An exposed arginine on a loop is the most distinctive residue of the site studied here, which lies on an acyl dehydratase from Bacillales. Its long side chain combines a flat, positively charged head with a greasy stem, so it can be covered by a ring or paired with an acid. Around it lie a short run of glycine, tyrosine and proline, a lysine at the end of a helix, and a few acidic residues. The binder is a nanobody, a single antibody domain that reaches its target mainly through three loops, CDR1 to CDR3.

Every structure and every verdict on binding below is computed; none has been measured at the bench.

Target sequence: MLDTSAIGTKTEWTTVEVEKGSIKAFADALGDDNPLYCDEEYAREKGYPSIVAPPTFPATFHLPKPGLDLELSRTLHGEQEFVYERPIVAGDILHCISELVDVYERDGKRKMTFYVLETRGEDSNGSLVYTGRTTIIYR

Starting nanobody: EVQLVESGGGLVQAGGSLRLSCVASGITISNHFLAWYRQPPGNERDWVATIIKQFTYYADSVKGRFTVSRDNAKNTLYLQMNSLEPEDTATYYCWDNNSEIWGQGTLVTVSS

Predicted structure:
Amino acid sequence: MLDTSAIGTKTEWTTVEVEKGSIKAFADALGDDNPLYCDEEYAREKGYPSIVAPPTFPATFHLPKPGLDLELSRTLHGEQEFVYERPIVAGDILHCISELVDVYERDGKRKMTFYVLETRGEDSNGSLVYTGRTTIIYR
Amino acid sequence: EVQLVESGGGLVQAGGSLRLSCVASGITISNHFLAWYRQPPGNERDWVATIIKQFTYYADSVKGRFTVSRDNAKNTLYLQMNSLEPEDTATYYCWDNNSEIWGQGTLVTVSS
Repeated sequence: MLDTSAIGTKTEWTTVEVEKGSIKAFADALGDDNPLYCDEEYAREKGYPSIVAPPTFPATFHLPKPGLDLELSRTLHGEQEFVYERPIVAGDILHCISELVDVYERDGKRKMTFYVLETRGEDSNGSLVYTGRTTIIYR
Repeated sequence: EVQLVESGGGLVQAGGSLRLSCVASGITISNHFLAWYRQPPGNERDWVATIIKQFTYYADSVKGRFTVSRDNAKNTLYLQMNSLEPEDTATYYCWDNNSEIWGQGTLVTVSS
């Protein structure tokens, strides 16, 4: 029987400092040579205060999972989606909190449980910068 | 025709203040990525300030002295410039990243 009692559980807030080196390394790993990700002068000519993180950059954040005590060897990461109010830029200090917003099962060769997490990333003034949605697959 | 028109420039003594305006016509700029740049005499155009929705950013040289803002009802971008220094002398341009349109510029001269 599926246990949904953890829905609504939130993490503690986690502070993420967005560093230039991390942005450049991530862009390089993607093979994306867009100058916005590595050239500060170019970024400033386009109106940004510094280099810009690629849209999937929050996937690199080391964030806690809300109220889940799952065996790591049985977990897989499913879909990730990110929605932005503005781009993330180098020098941002983001305050992130995650919530377990859904739990459901699918039957197949093995029963799989899907945990849907929603992350809210705010700036230091409490303004929303991005929302992330991540699915964890537990087999 | 889509236009950005700057105004409010002029001659001011060091320590003084000016407010620049950039009025948009032919487009609505209410959610646009907008910026101010300046070009000192004989030099390259430099980034000054940016506003994206409610988020604002400033070049280090102007932080604490300049404030960028937007009045959506008037379709206008502003730059409030306080504690002006002779090094702030430049032609100031507004830029709309979304439409990639520049204004024609307004001259600010700060005398010592």

Residues are counted sequentially along each chain, not by an antibody numbering scheme. The distinctive arginine is R86 of the target. In the starting model, binder residues Y57 and F55, both in CDR2, pack against it, and Y57 also hydrogen-bonds to it. K53, also in CDR2, forms a salt bridge with target E85. F33 in CDR1 packs on target G47 and Y48, framework W47 packs on target R44, G47 and P49, and the side chains of binder T50 and Y37 hydrogen-bond to the target's backbone around G47. Each mutant below is compared with the incumbent, the best design at that point; the starting nanobody is the first.

## Mutant 1: Y57R

The entry for Y57R lists its predicted effect on binding as strongly unfavorable, so the incumbent keeps Y57. This CDR2 tyrosine packs on target P49 and R86 and hydrogen-bonds to R86. The model finds no dependable placement for R57, so its new contacts cannot be described. A likely reason for the drop is charge: the change swaps an aromatic ring for a second positive group beside R86.

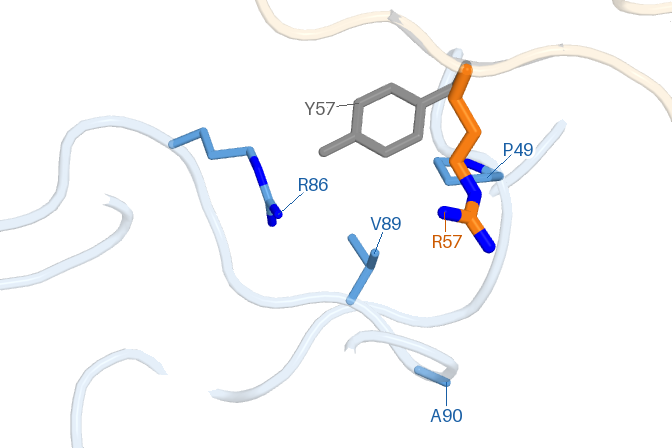
Y57R laid onto the earlier design's pose, with the old side chain in gray, the new one in orange and target residues P49, R86, V89 and A90 in blue. These views use one predicted model apiece and draw its polar contacts as dashes; the discussion ignores those that don't recur across predictions.

## Mutant 2: I52S

Note on I52S: predicted binding goes down by a wide margin, and I52 stays. In the incumbent this CDR2 isoleucine only grazes target R86, and S52 has no reliable modelled position. Serine is smaller and more polar, so some nonpolar cover near the arginine is probably lost. Even so, such a light contact does not account for so large a drop.

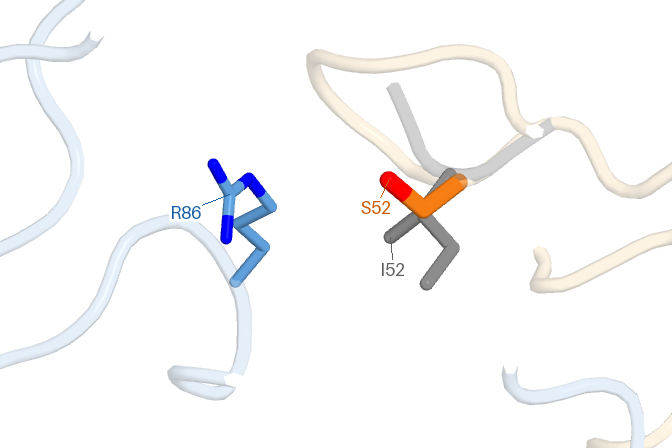
I52S laid onto the earlier design's pose, with target residue R86.

## Mutant 3: N97Q and S99T

N97Q together with S99T appears to improve binding to the target greatly, as modelled, and both changes are carried forward. They sit in CDR3. N97 makes only slight contact with target K46, whereas the side chain of Q97 hydrogen-bonds to the backbone of K46. Glutamine has the same amide group as asparagine on a longer chain, which may be what lets it reach. Residue 99 has no steady target contact either as serine or as threonine. The visible gain is therefore at 97, but the two changes are not tested apart, and S99T may contribute in a way the contacts do not show.

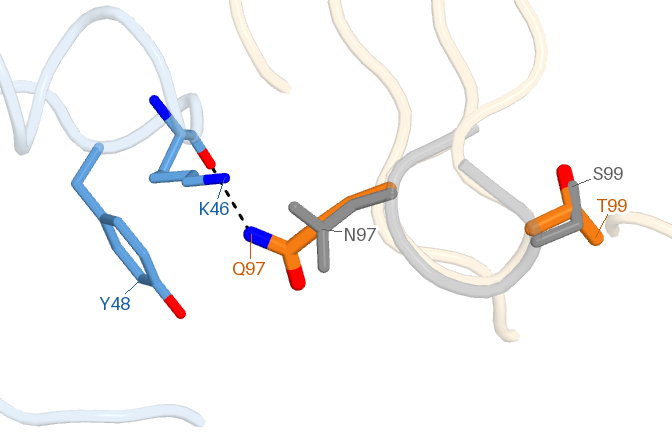
N97Q and S99T, with target residues K46 and Y48.

## Mutant 4: Y57K

The binder with Y57K is predicted to underperform the incumbent by a large margin, and Y57 remains. The tyrosine's packing on target P49 and R86 and its hydrogen bond to R86 are again at stake, and K57 has no trustworthy modelled position. Lysine, like arginine at this position, puts a positive charge near R86 and has no ring, a plausible reason for the loss.

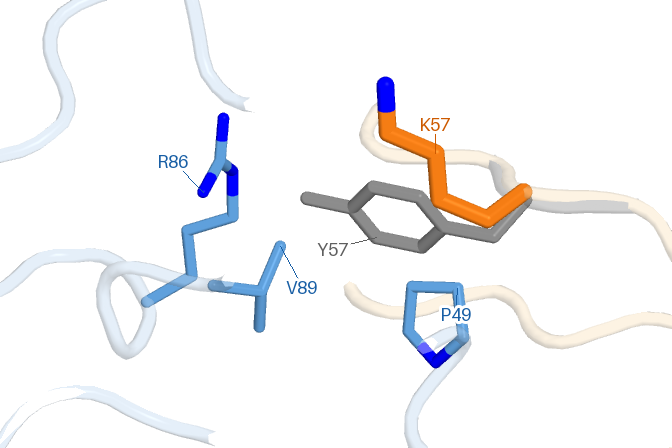
Y57K laid onto the earlier design's pose, with target residues P49, R86 and V89.

## Mutant 5: F33M

If F33M is applied to the binder, predicted binding will stay about flat, and the incumbent keeps F33. Both the CDR1 phenylalanine and its methionine replacement pack on target G47 and Y48. Nearby, binder T50 gains packing on G47, while Q97 loses its hydrogen bond to the backbone of K46. Methionine is also large and nonpolar, which probably explains why it can stand in for the ring here.

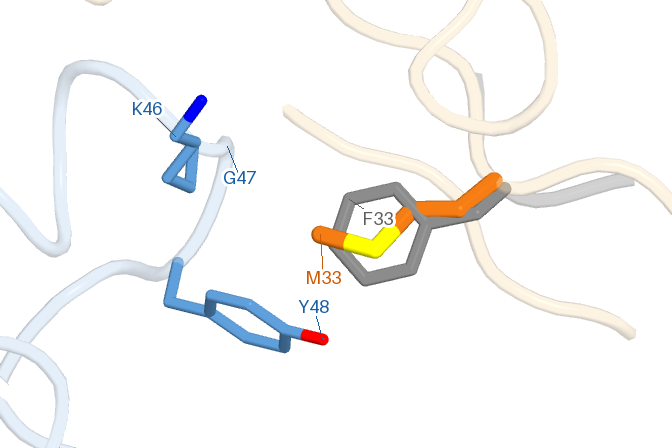
F33M, with target residues K46, G47 and Y48.

## Mutant 6: F33L

The entry for F33L lists its predicted effect on binding as favorable, by a clear step, and L33 joins the incumbent. The leucine packs on the same two target residues as the phenylalanine did, G47 and Y48. The differences lie around it: binder K53 now packs on target E85, Q97 hydrogen-bonds to Y48, and E100 forms a salt bridge with K46. In exchange, Y37 no longer packs on E45, nor W47 on G47. A compact nonpolar side chain may let the neighboring loops settle better, though the contacts at position 33 itself do not show why.

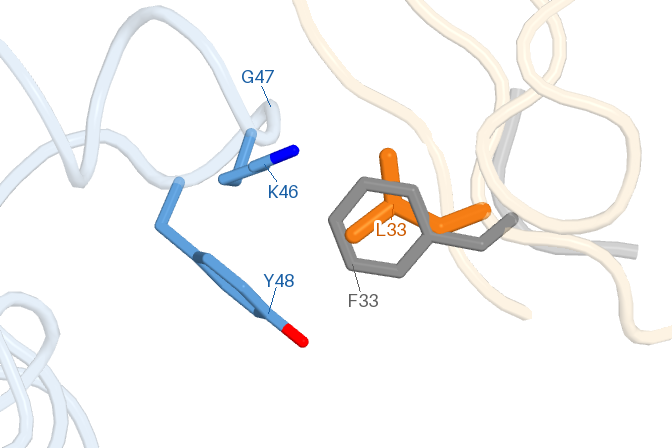
F33L, with target residues K46, G47 and Y48.

## Mutant 7: Y57H

Note on Y57H: predicted binding goes down sharply, and Y57 is retained. The tyrosine still packs on target P49 and R86 and hydrogen-bonds to R86, while H57 cannot be placed with confidence. Histidine keeps an aromatic ring, but a smaller and more polar one that can also carry positive charge. That probably makes it a poorer cover for proline and arginine.

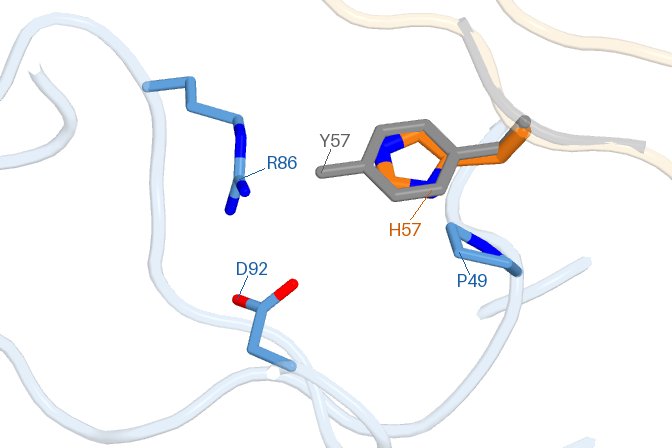
Y57H laid onto the earlier design's pose, with target residues P49, R86 and D92.

## Mutant 8: F55V

F55V appears to impair binding to the target severely, by prediction, so F55 stays. In the incumbent this CDR2 phenylalanine packs on target R86, S127 and V129; V55 keeps only R86. Several neighbors shift as well. Binder I52 gains packing on Y48, Q54 a hydrogen bond to S127, and Y57 one to D92, but Y57 stops packing on R86 and K53 loses its hydrogen bond to the backbone of E85. Valine is probably too small to span the surface that the phenyl ring covers.

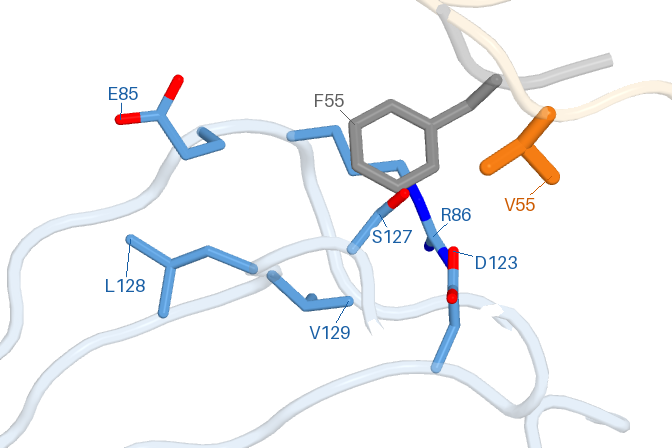
F55V, with target residues E85, R86, D123, S127, L128 and V129.

## Mutant 9: Y57W

The binder with Y57W is predicted to outbind the incumbent by a clear step, and W57 is carried forward. The tyrosine's contacts were packing on target P49 and R86 and a hydrogen bond to R86. The tryptophan gives up that hydrogen bond but packs on Y48, P49, R86 and V89. A larger aromatic surface, with no added charge, is the likely benefit: it covers more of the nonpolar surroundings while still lying against the arginine.

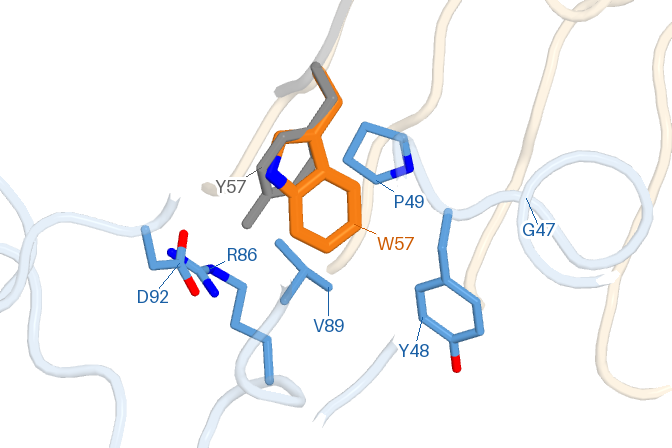
Y57W, with target residues G47, Y48, P49, R86, V89 and D92.

## Mutant 10: F55V, with W57 in place

If F55V is applied to the binder now that it carries W57, predicted binding will go down, and F55 is kept. The phenylalanine packs on target E85, R86, S127 and V129, and V55 again holds on to R86 alone. No other contacts change this time, and the loss is plain rather than severe. The simplest inference is again size, since the smaller side chain leaves the strand and loop beyond R86 uncovered.

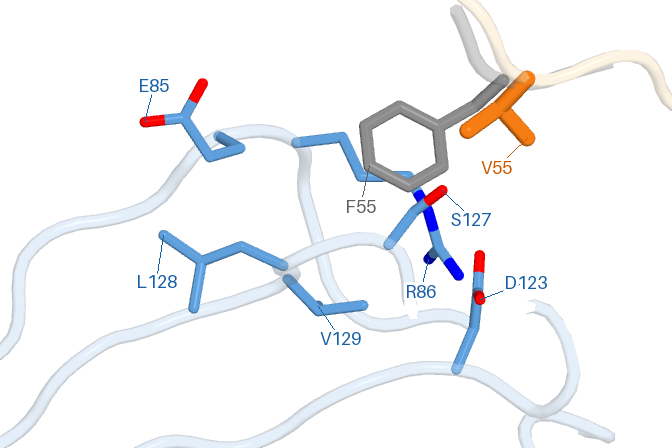
F55V in the W57 background, with target residues E85, R86, D123, S127, L128 and V129.

## Mutant 11: L33W

The entry for L33W lists its predicted effect on binding as strongly unfavorable, and L33 stays. The CDR1 leucine packs on target G47 and Y48; W33 packs on Y48 and P87 instead. Binder Q54 gains packing on S127, but W57 no longer packs on Y48, and the salt bridge between E100 and target K46 disappears. Tryptophan is probably too bulky for this spot and displaces its neighbors, even though it is nonpolar enough.

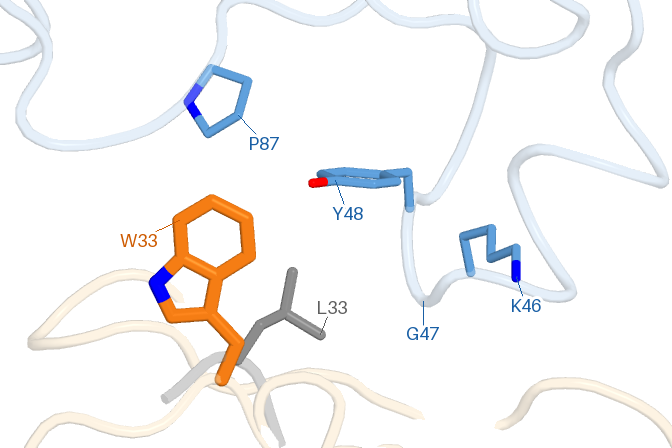
L33W, with target residues K46, G47, Y48 and P87.

## Mutant 12: T50H and W95H

Note on T50H with W95H: predicted binding goes down by a large amount, and neither change is kept. In the incumbent, the side chain of binder T50, in CDR2, hydrogen-bonds to the backbone of target G47 and also packs on that glycine. W95, in CDR3, packs on K46. Neither histidine has a dependable modelled position. Both changes replace a side chain already in contact, and histidine is much larger than threonine, but this pair cannot show which one does the harm.

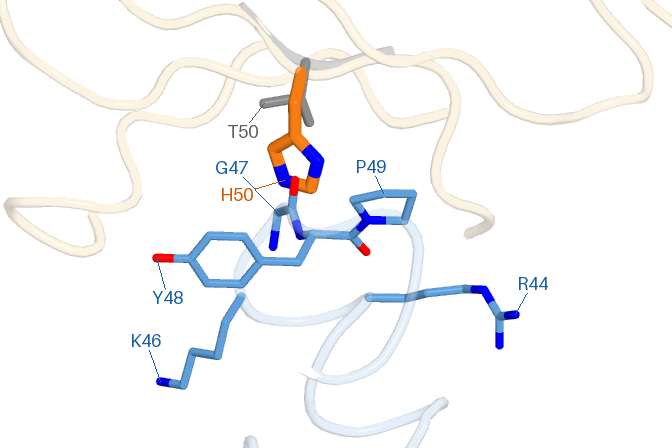
T50H laid onto the earlier design's pose, with target residues R44, K46, G47, Y48 and P49.

## Mutant 13: W95R

W95R appears to impair binding to the target, by prediction and to a plain degree, so W95 remains. The CDR3 tryptophan packs on target K46, while R95 sets a second positive charge close to that lysine. Binder W47 gains packing on G47, but L33 loses its own contact there, Y37 its hydrogen bond to the backbone of R44, and Q97 its hydrogen bond to Y48. Repulsion between like charges, together with the lost aromatic cover, is a reasonable explanation.

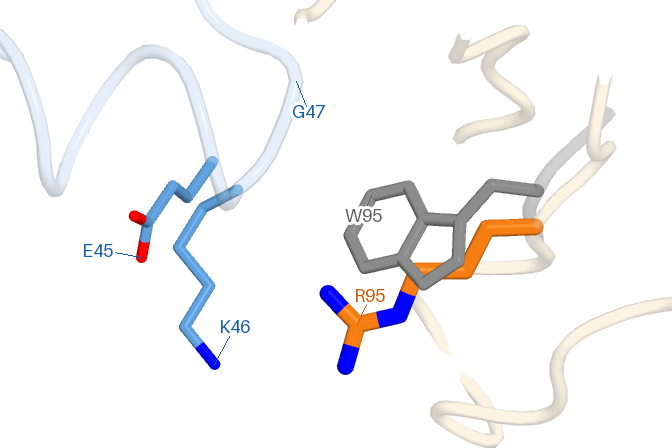
W95R, with target residues E45, K46 and G47.

## Mutant 14: L33D and F55H

The binder with L33D and F55H is predicted to underperform the incumbent by a large margin, and both original residues stay. L33 packs on target G47 and Y48, and F55 on E85, R86, S127 and V129; neither replacement is placed reliably. Each change trades a nonpolar side chain for a polar one, which suits neither set of packing contacts. As a pair, they leave the blame undivided.

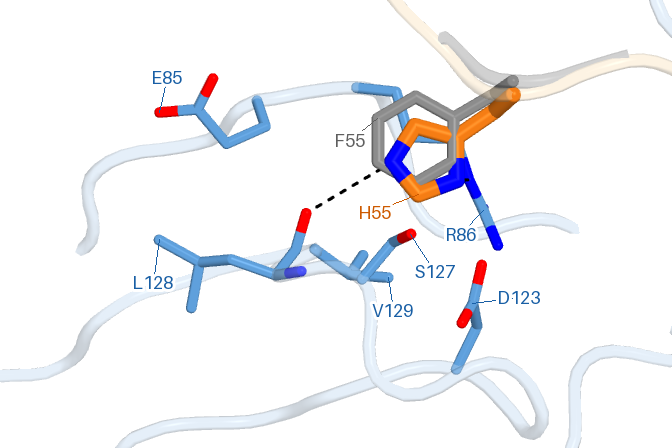
F55H, with target residues E85, R86, D123, S127, L128 and V129.

## Mutant 15: L33A

If L33A is applied to the binder, predicted binding will go down by a clear step, and L33 is kept. The leucine's packing on target G47 and Y48 vanishes, as A33 has no lasting contact with the target. Binder W47 gains packing on G47 and Q97 on Y48, while I52 loses its packing on R86. Alanine is nonpolar but probably too short to fill the space, and the neighbors' gains do not make up for it.

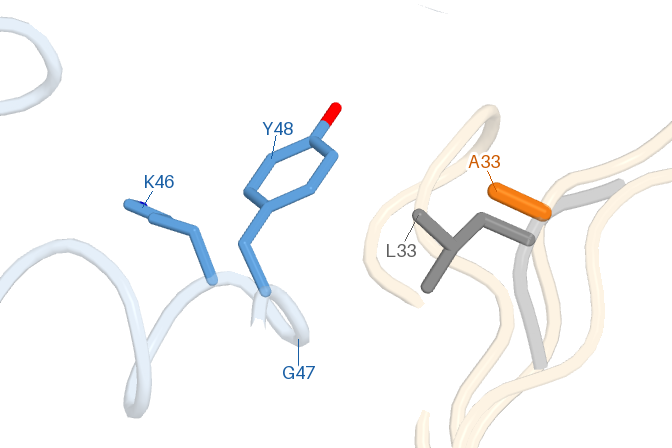
L33A, with target residues K46, G47 and Y48.

## Mutant 16: Q54G

The entry for Q54G lists its predicted effect on binding as null, or close to it, and the incumbent keeps Q54. This CDR2 glutamine only brushes target S127 and L128, and G54 has no steady contact at all. With so little contact to lose, removing the side chain probably costs little.

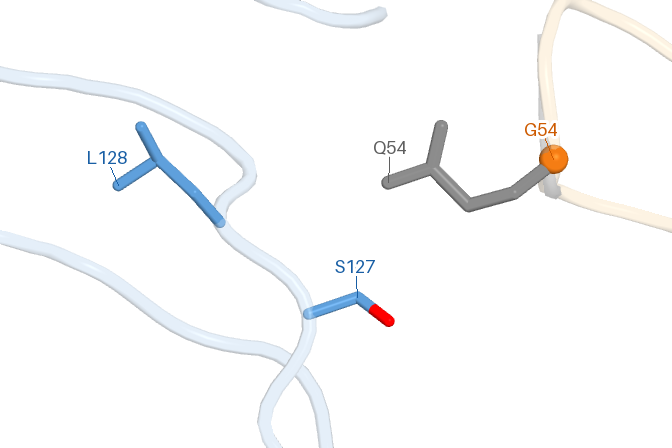
Q54G, with target residues S127 and L128.

## Mutant 17: L33D

Note on L33D, now without F55H: predicted binding goes down by a wide margin, and L33 stays. D33 makes no steady contact with the target, so the packing on G47 and Y48 is gone. Binder W47 gains packing on G47, and I52 loses its packing on R86. Those shifts also accompany L33A, whose predicted loss is smaller, so the aspartate's charge probably adds a cost beyond the missing bulk. This result also shows that L33D alone is enough for a large predicted loss; what F55H adds remains unknown.

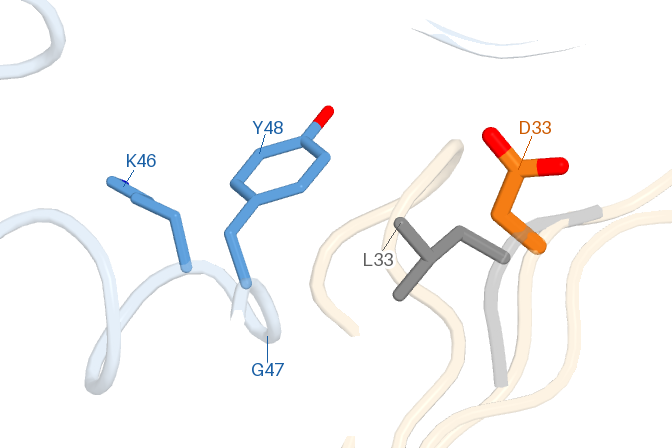
L33D, with target residues K46, G47 and Y48.

## Mutant 18: I52V and F55L

I52V with F55L appears to impair binding to the target severely, as predicted, and neither change is kept. In the incumbent, I52 packs on target R86, and F55 on E85, R86, S127 and V129. Neither V52 nor L55 has a trustworthy position. Both replacements stay nonpolar but are smaller, so lost coverage around R86 is the likely theme. The two are not separated, so their shares are unknown.

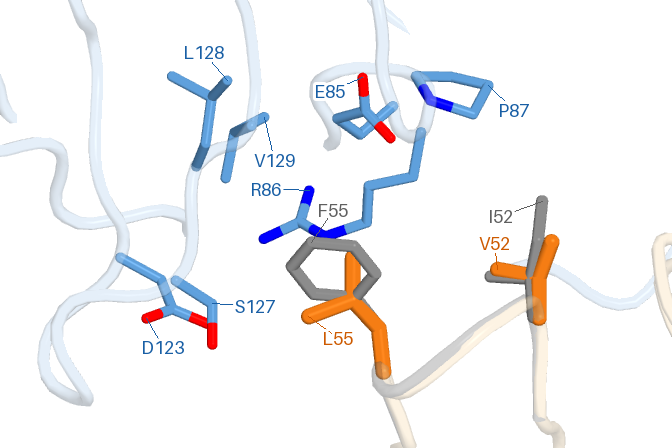
F55L and I52V laid onto the earlier design's pose, with target residues E85, R86, P87, D123, S127, L128 and V129.

## Final design

The last incumbent is the overall best: the starting nanobody with F33L, Y57W, N97Q and S99T. It is predicted to bind far better than the start, and its interface is modelled with confidence.

Final nanobody: EVQLVESGGGLVQAGGSLRLSCVASGITISNHLLAWYRQPPGNERDWVATIIKQFTWYADSVKGRFTVSRDNAKNTLYLQMNSLEPEDTATYYCWDQNTEIWGQGTLVTVSS

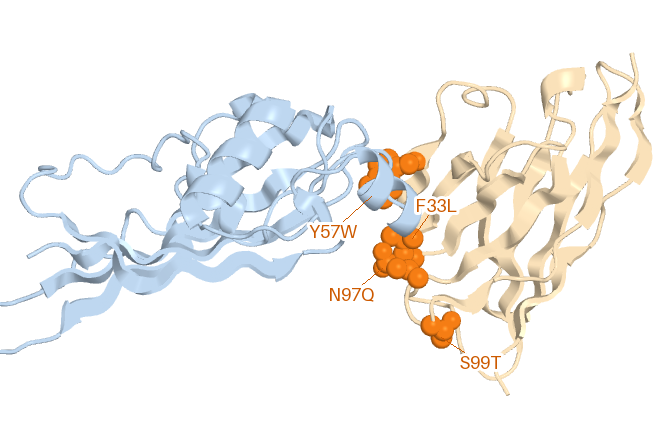
The whole final complex, target in pale blue and binder in pale orange, with the side chains that differ from the start shown as orange spheres.

## What this target wants from a binder

The predictions favor a broad aromatic at binder position 57, over target R86 and P49. Tryptophan does better than tyrosine, while arginine, lysine and histidine all do far worse. Position 55 favors phenylalanine, which reaches from E85 and R86 to S127 and V129. Valine loses in both backgrounds; leucine and histidine also sit in losing designs, but only alongside other changes. Between these contacts, I52 is best left alone: serine is predicted to cost a great deal, and valine has been tried only together with F55L.

Position 33, facing target G47 and Y48, favors a mid-sized nonpolar side chain. Leucine is best, phenylalanine and methionine are close to each other behind it, alanine is too small, tryptophan too large, and aspartate far worse.

Around target K46, the predictions favor W95 packing on the lysine, Q97 hydrogen-bonding to its backbone and to Y48, and E100 pairing with its charge. The benefit of Q97 arrived together with S99T, so it is not proven alone. T50, which hydrogen-bonds to the backbone of G47, is worth keeping, though its only replacement was tested together with W95H. K53 answers the negative charge of E85 and was never varied. Position 54 looks tolerant, at least of glycine.

What to avoid follows from the same pattern: added positive charge beside R86 or K46, a charged residue at position 33, and small side chains where a large nonpolar one covers the surface. One possible weakness remains in the final model, where binder E44 sits near target E41, two like charges that no mutant addresses.